User: The target is a TetR family transcriptional regulator from Parvibaculaceae, or possibly one domain of it: MALQVHRREKTRAALLKHAKRLMLRHGYEATTTQMILDATGLSKGALYHHFASKADIAEAIYAQTSREAITAAARSAARTRSPLEALRKSALAWLDQIKQPTTARVLFDLGPQALGWRRAKAIEDENSLAAMTRSLEAAMAAGEIDLPSPAITARMLNALMAEAAYLHLEFGDSTRKEVERTLTSFLNALPRPK

The starting binder is a nanobody of 126 residues: QVQLVESGGGLVQAGGSLRLSCAVSGRITSNNALGWFRQAPGKEREFVAGIYWSLKLSYVADSAKGRFTISRDNAKNSVYLQMDSLKPEDTALYYCAANDGSRRGVFRFSSGYDYWGQGTQVTVSS

Predicted complex (target, then binder):
Amino acid sequence: MALQVHRREKTRAALLKHAKRLMLRHGYEATTTQMILDATGLSKGALYHHFASKADIAEAIYAQTSREAITAAARSAARTRSPLEALRKSALAWLDQIKQPTTARVLFDLGPQALGWRRAKAIEDENSLAAMTRSLEAAMAAGEIDLPSPAITARMLNALMAEAAYLHLEFGDSTRKEVERTLTSFLNALPRPK
Amino acid sequence: QVQLVESGGGLVQAGGSLRLSCAVSGRITSNNALGWFRQAPGKEREFVAGIYWSLKLSYVADSAKGRFTISRDNAKNSVYLQMDSLKPEDTALYYCAANDGSRRGVFRFSSGYDYWGQGTQVTVSS
Repeated sequence: MALQVHRREKTRAALLKHAKRLMLRHGYEATTTQMILDATGLSKGALYHHFASKADIAEAIYAQTSREAITAAARSAARTRSPLEALRKSALAWLDQIKQPTTARVLFDLGPQALGWRRAKAIEDENSLAAMTRSLEAAMAAGEIDLPSPAITARMLNALMAEAAYLHLEFGDSTRKEVERTLTSFLNALPRPK
Repeated sequence: QVQLVESGGGLVQAGGSLRLSCAVSGRITSNNALGWFRQAPGKEREFVAGIYWSLKLSYVADSAKGRFTISRDNAKNSVYLQMDSLKPEDTALYYCAANDGSRRGVFRFSSGYDYWGQGTQVTVSS
């Protein structure tokens, strides 16, 4: 009865897993819908019940990979009592998540190829700004900071972290310590309650 | 609109050297990244080296580290790839690429680039 919903979710998950593997191996353009059908054993009709296009499949892979990286980073700070320190730790852990080769390839290569720059950025921003805003609001509620606009600060920190990700992916560990110091300095400079 | 013209390719014996040039015409901003990629027949295009136009930050791929050097000449509006200790596996069509400067991409990935030259052939004989 509720097993049909569970079976549809298992089929969708298997489809995304195989499509991701193929797209990482062959590239987005070279991966055909037929290759995905062959790998999954699905009929054309069954595949199209889940996704209208190859681009929709790639969007789902992108969004899932982005959420997984953010979730894993947040988990690394779960024992941290200070919300502001938890934000700092999770932001740095997120850099570690996105440097994993398959994660980096999905978020910064496959996604932009399949979705274009604007759509990939919009999906990433939806996930990251929501998480950043909630973290800043928690730090305000705990009395650690006093921001006129947590939403504006979240956007500025999000832009900082996006550049940190690019530098880390481009230059590796050689820039990591300066990125950590810069993030820490920004957070330490946030307005305090009087 | 940025245009890229590669030159300096050719046939060279293993252990030899070549210097590839990429002449850049059109509008260049401080956000521009320039990269060298190569593609052997039947293979995907692969990153070789990259540099920011306004910064002296550059990177050379592990397969070419210690053998290749990327540099720029602002006066000539050009980027160079000095290739030393060439090996037969370096044989490929070499492309210069640039982003449009309006957005940030990762210069190690081809999707970070908006403009591509036609390529210059490098052939390394044993």

Where do they meet?

Model: On a helical surface of the target that includes A104, R105, F108, D109, W117, E163, Y166 and L169 to F171. The nanobody's CDR3 loop supplies most of the contacts, helped by CDR2 and framework residue E44. Numbering is sequential along each chain rather than by an antibody scheme. All structures and outcomes here are computed predictions, unverified by measurement.

User: The starting design is our first running best. Its S111, in CDR3, rests against target D109 and hydrogen-bonds to that residue and to the backbone of target F108. How does the S111Y variant compare in predicted affinity?

Model: It falls short, and the model cannot place it reliably on the target. Serine fits close to the helix, where a tyrosine ring may be too bulky.

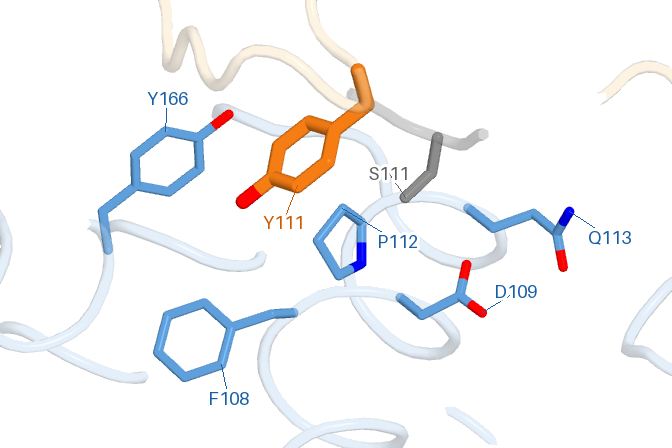
S111Y near target F108, D109 and P112, with the old side chain in gray, the new one in orange and target residues in blue. Dashes in these pictures mark polar contacts in a single prediction; the text goes by what most predictions agree on, which may be fewer bonds.

User: Binder G105, also in CDR3, only grazes target Y166 and E170. Weaker or stronger with G105D?

Model: Weaker, by prediction, with no dependable binding geometry. Aspartate brings a negative charge near target E170, so repulsion is a plausible cause.

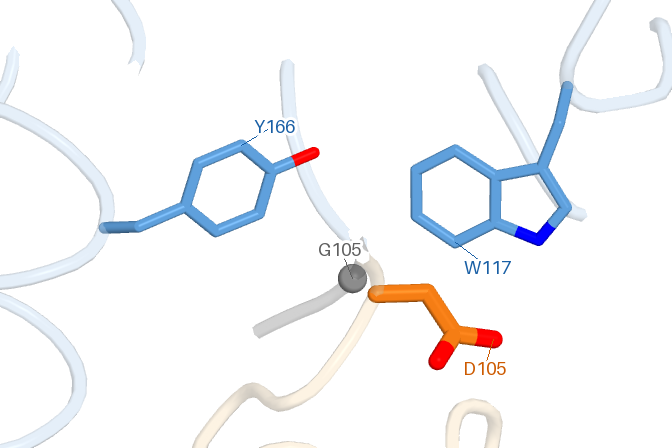
G105D with target W117 and Y166.

User: Binder L57, in CDR2, lies against target F171, while binder V106 nestles among target F108, Y166 and L169. Is the variant with L57F and V106K a weaker or stronger partner?

Model: Weaker, the model suggests, and its placement is uncertain. Putting a charged lysine into that hydrophobic cluster could be costly, but the larger ring at 57 may share the blame.

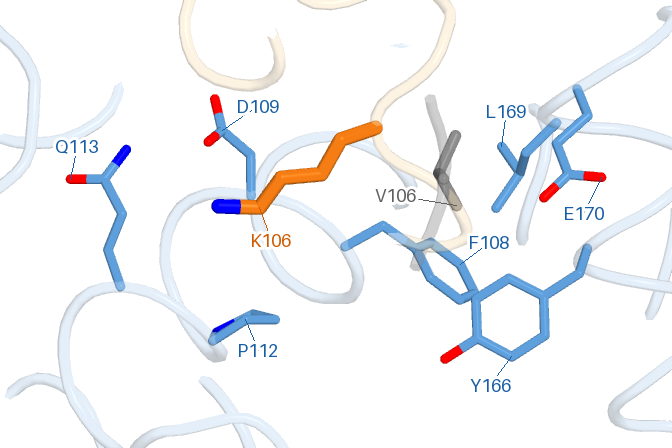
V106K with target F108, Y166 and L169.

User: Binder F109 lies across target A104, R105, F108 and D109, near the hydrogen bonds made by binder S111. Is the variant with F109M and S111T worse at binding than the running best?

Model: Yes, it is predicted to be worse, with no clear docking arrangement. Methionine lacks the flat face of the ring, and threonine adds a methyl group close to the helix. Either could disturb the fit.

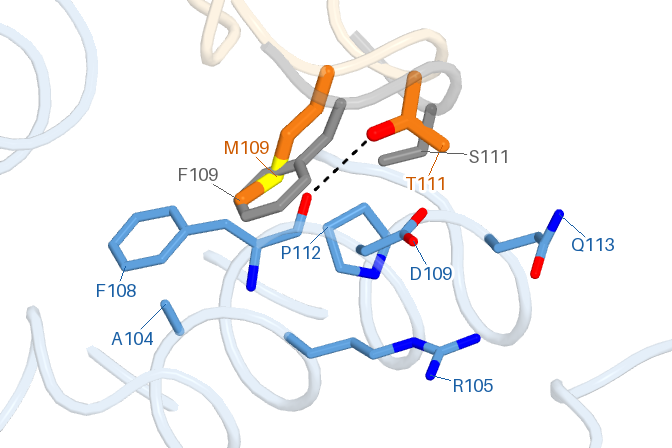
F109M and S111T with target A104, R105, F108 and D109.

User: Binder Y59, in CDR2, makes only glancing contact with target E170. Explain briefly how Y59D changes binding.

Model: It boosts predicted binding, and this variant becomes the running best. D59 now sits against target F171. The shorter side chain may let CDR2 settle more comfortably there, although the contacts do not explain why an acid should suit a spot so near target E170.

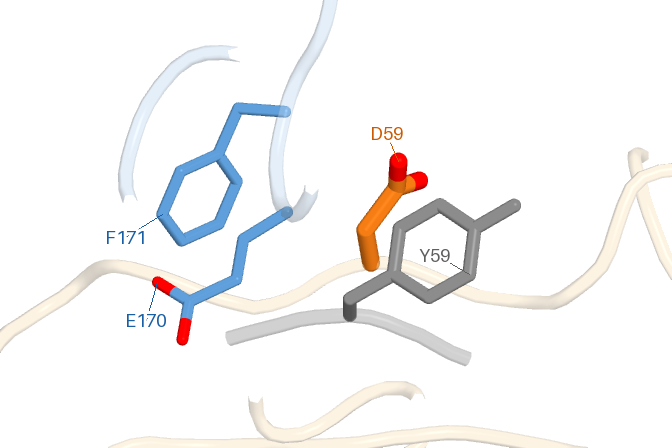
Y59D with target E170 and F171.

User: Binder R103 leans on target W117, and binder G105 brushes target Y166 and E170. In what direction, if any, would R103L with G105D move binding?

Model: Sharply downward in the prediction, leaving no trustworthy view of the complex. G105D is already unfavorable alone in the starting design. Leucine may add to the damage by removing a possible attraction between arginine's charge and the tryptophan ring, but its share is not isolated.

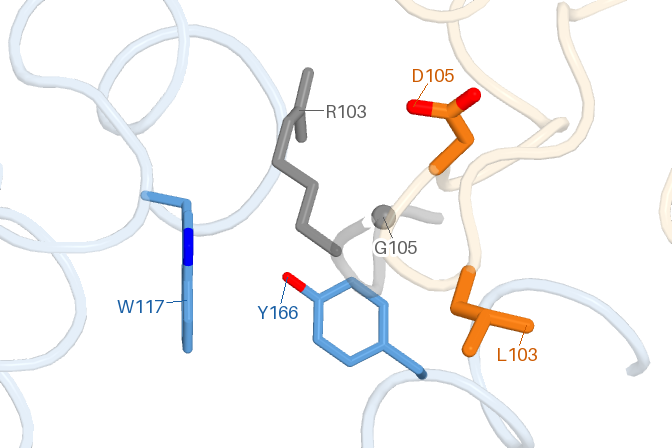
R103L and G105D with target W117 and Y166.

User: Back to binder S111 and its hydrogen bonds to target F108 and D109. How does the S111N variant compare with the running best?

Model: Its predicted affinity falls far short, and its position on the target is unresolved. Asparagine can also form hydrogen bonds, so polarity alone seems insufficient. Its longer side chain may not fit so close to the helix.

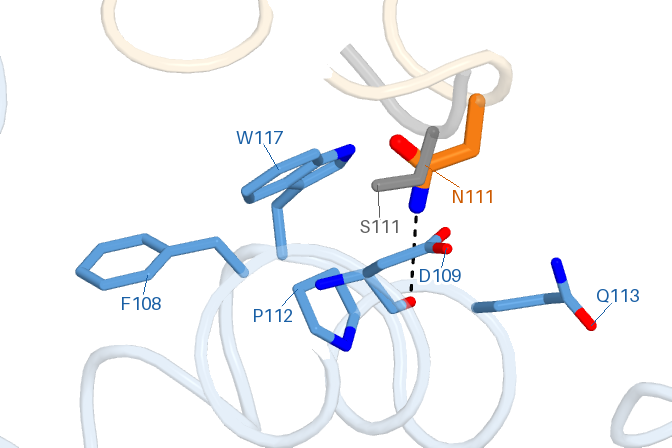
S111N with target F108, D109 and P112.

User: Binder D59 touches target F171, and binder S111 sits by target F108 and D109. Weaker or stronger with D59R and S111Y?

Model: Much weaker, according to the model, which finds no convincing way to dock it. The pair combines a large, positive side chain at 59 with a tyrosine that already fares poorly at 111, so arginine cannot be judged separately.

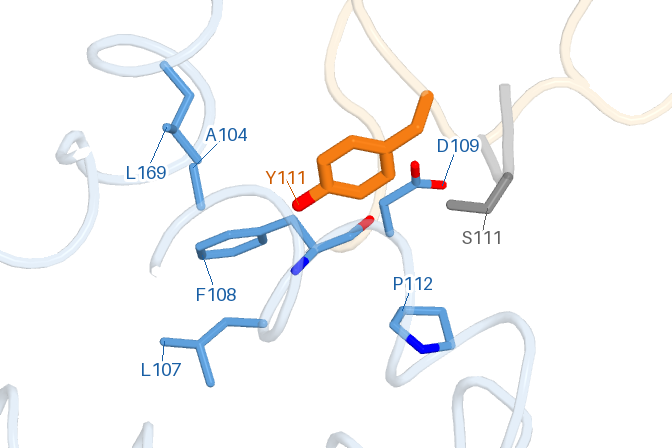
S111Y, laid onto the earlier design's pose, with target F108, D109 and P112.

User: Binder F107 lies against target E170 and F171, with a backbone hydrogen bond to E170, and binder D59 also meets F171. Is the variant with D59L and F107N a weaker or stronger partner?

Model: Far weaker, the prediction indicates, and no reliable interface emerges. Asparagine could in principle keep the backbone bond, but it cannot replace the ring's nonpolar surface. Losing the aspartate at 59 may matter too.

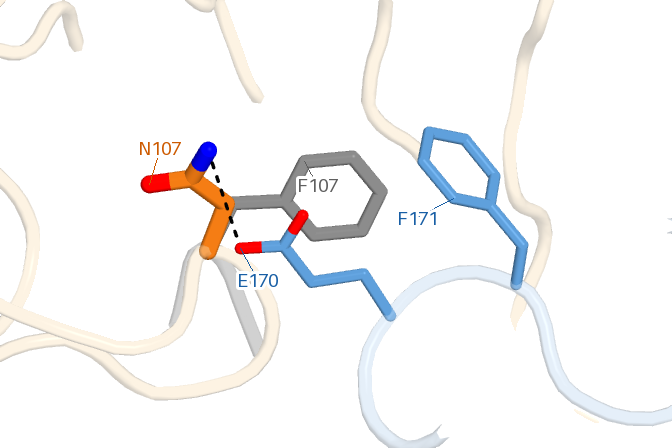
F107N with target E170 and F171.

User: Take binder S111 again, hydrogen-bonded to target F108 and D109. Is the S111P variant worse at binding than the running best?

Model: Yes, far worse as modelled, with an uncertain placement. Proline has no hydrogen-bond donor and restricts the backbone, which this version of the binder may be unable to accommodate.

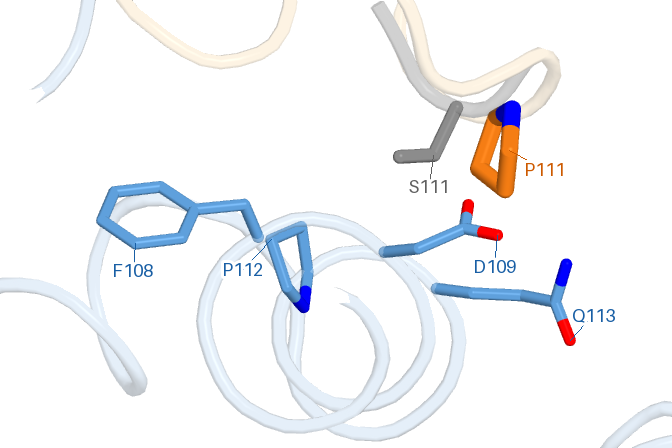
S111P, laid onto the earlier design's pose, with target F108, D109 and P112.

User: Binder Y52, in CDR2, hydrogen-bonds to target E170 and presses against both E170 and F171. Binder S102, in CDR3, has no lasting contact with the target. Explain briefly how Y52Q with S102E changes binding.

Model: The pair strengthens predicted binding and joins D59 in the new running best. Q52 keeps the hydrogen bond and the same packing partners, so an aromatic ring seems unnecessary here. E102 makes no lasting contact either. The contacts therefore leave the gain unexplained, and neither substitution can take sole credit.

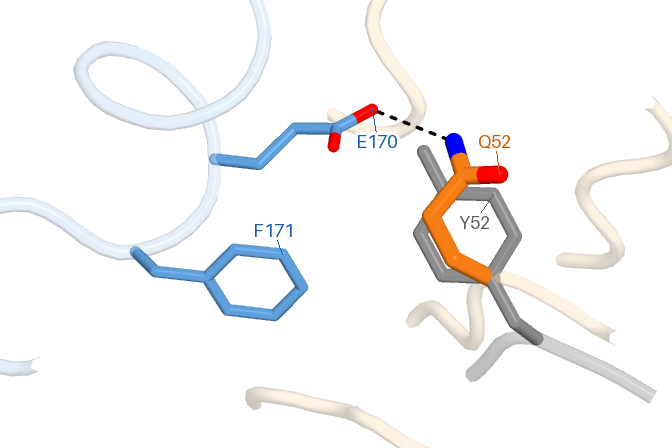
Y52Q with target E170 and F171.

User: Binder G105 still just skims target Y166 and E170. In what direction, if any, would G105S move binding?

Model: Predicted binding stays about where it is, so the running best keeps glycine. S105 skims the same residues, while binder Q52 loses its packing against target E170 and binder S111 loses its bond to the target F108 backbone. A small, neutral side chain seems tolerable where aspartate is not.

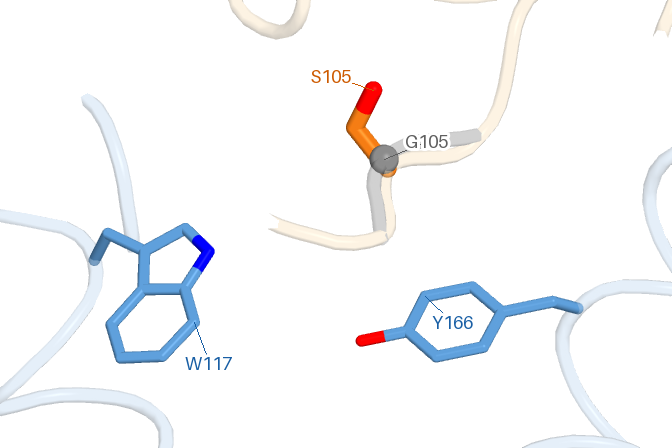
G105S with target W117 and Y166.

User: With binder G105 at the edge of target Y166 and E170, and binder S111 bonded to target F108 and D109, how does the variant with G105S and S111P compare with the running best?

Model: It trails far behind in predicted affinity and cannot be docked with confidence. Since G105S alone changes little, the trouble probably involves proline, perhaps because the two substitutions together restrict the loop.

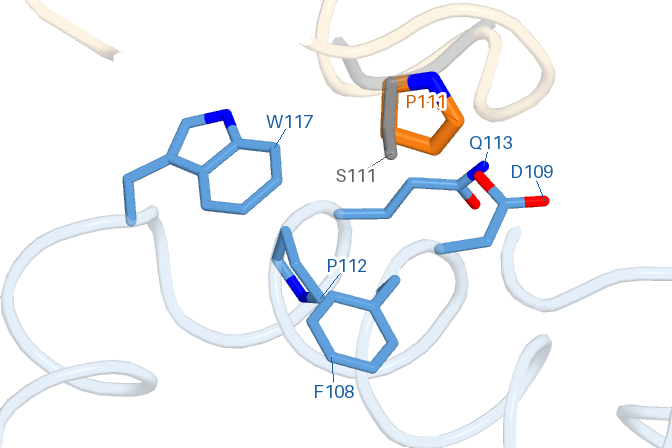
S111P, laid onto the earlier design's pose, with target F108, D109 and P112.

User: Binder S58, in CDR2, has only faint contact with target F171. Weaker or stronger with S58Y?

Model: Much weaker, by prediction, and without a settled binding geometry. A large ring here may displace its neighbors, binder L57 and D59, which both lie against target F171.

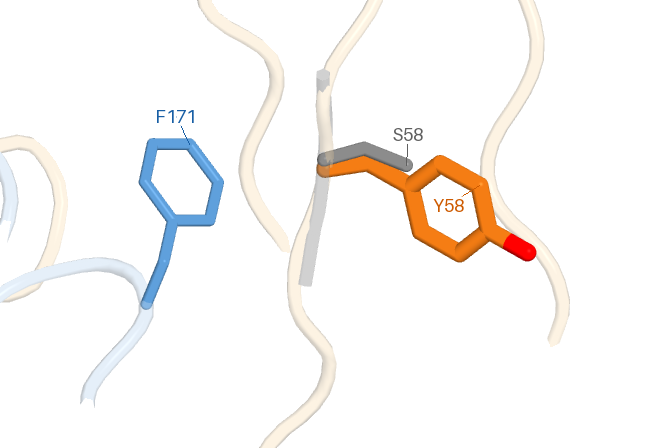
S58Y with target F171.

User: Binder N32, in CDR1, makes no consistent contact with the target, while binder S111 hydrogen-bonds to target F108 and D109. Is the variant with N32S and S111P a weaker or stronger partner?

Model: Far stronger, the model predicts, and it becomes the running best. P111 gives up serine's hydrogen bonds and lies against target D109 and P112. Binder R104 also loses its backbone hydrogen bond to target Y166, and S32 has no consistent target contact.

Proline's compact ring may suit this surface, yet the other two variants containing it fare very poorly. S32 might help CDR3 adopt a shape that accepts proline, but the contacts do not show this. N32S is never tested alone, nor is S111P in this background, so the gain belongs to the pair.

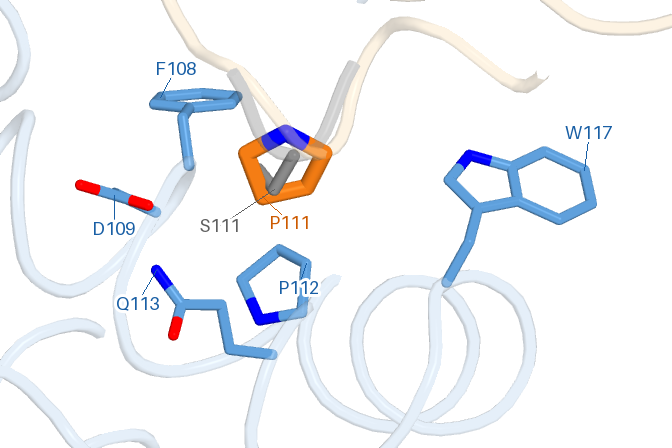
S111P with target F108, D109 and P112.

User: Which design is best overall?

Model: That last variant, which carries N32S, Y52Q, Y59D, S102E and S111P. Its interface is modelled with confidence, and it is predicted to bind far better than the starting design.

Its sequence is: QVQLVESGGGLVQAGGSLRLSCAVSGRITSNSALGWFRQAPGKEREFVAGIQWSLKLSDVADSAKGRFTISRDNAKNSVYLQMDSLKPEDTALYYCAANDGERRGVFRFSPGYDYWGQGTQVTVSS

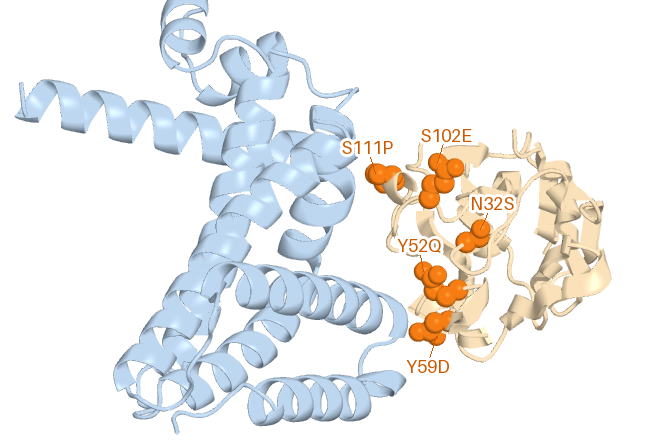
The whole final complex, with the target in pale blue, the binder in pale orange and the side chains that differ from the start as orange spheres.

User: What does this target want from a binder?

Model: The predictions favor a CDR3 with a hydrophobic core. Binder V106 meets target F108, Y166 and L169, binder F107 covers target E170 and F171, and binder F109 spans target A104, R105 and F108. Variants that replace these residues all fare worse, though each carries a second substitution.

Charged and polar groups surround that core. Binder R104 forms salt bridges with target E163 and E170, and binder E44 forms one with target R105. Binder R108 hydrogen-bonds to the backbone of target L169 and E170, while binder R103 rests on target W117. Of these binder residues, only R103 is ever varied, so their importance is inferred mainly from the structure.

In CDR2, the predictions favor a hydrogen-bond donor at 52 for target E170, leucine at 57 against target F171, a small residue at 58 and aspartate over tyrosine at 59. Binder position 105 accepts glycine or serine, and 111 suits serine or, in the right setting, proline. The model disfavors aspartate at 105, tyrosine at 58, and tyrosine or asparagine at 111. Proline at 111 is favored only in the design that also carries S32, Q52, D59 and E102, so those residues are best kept together.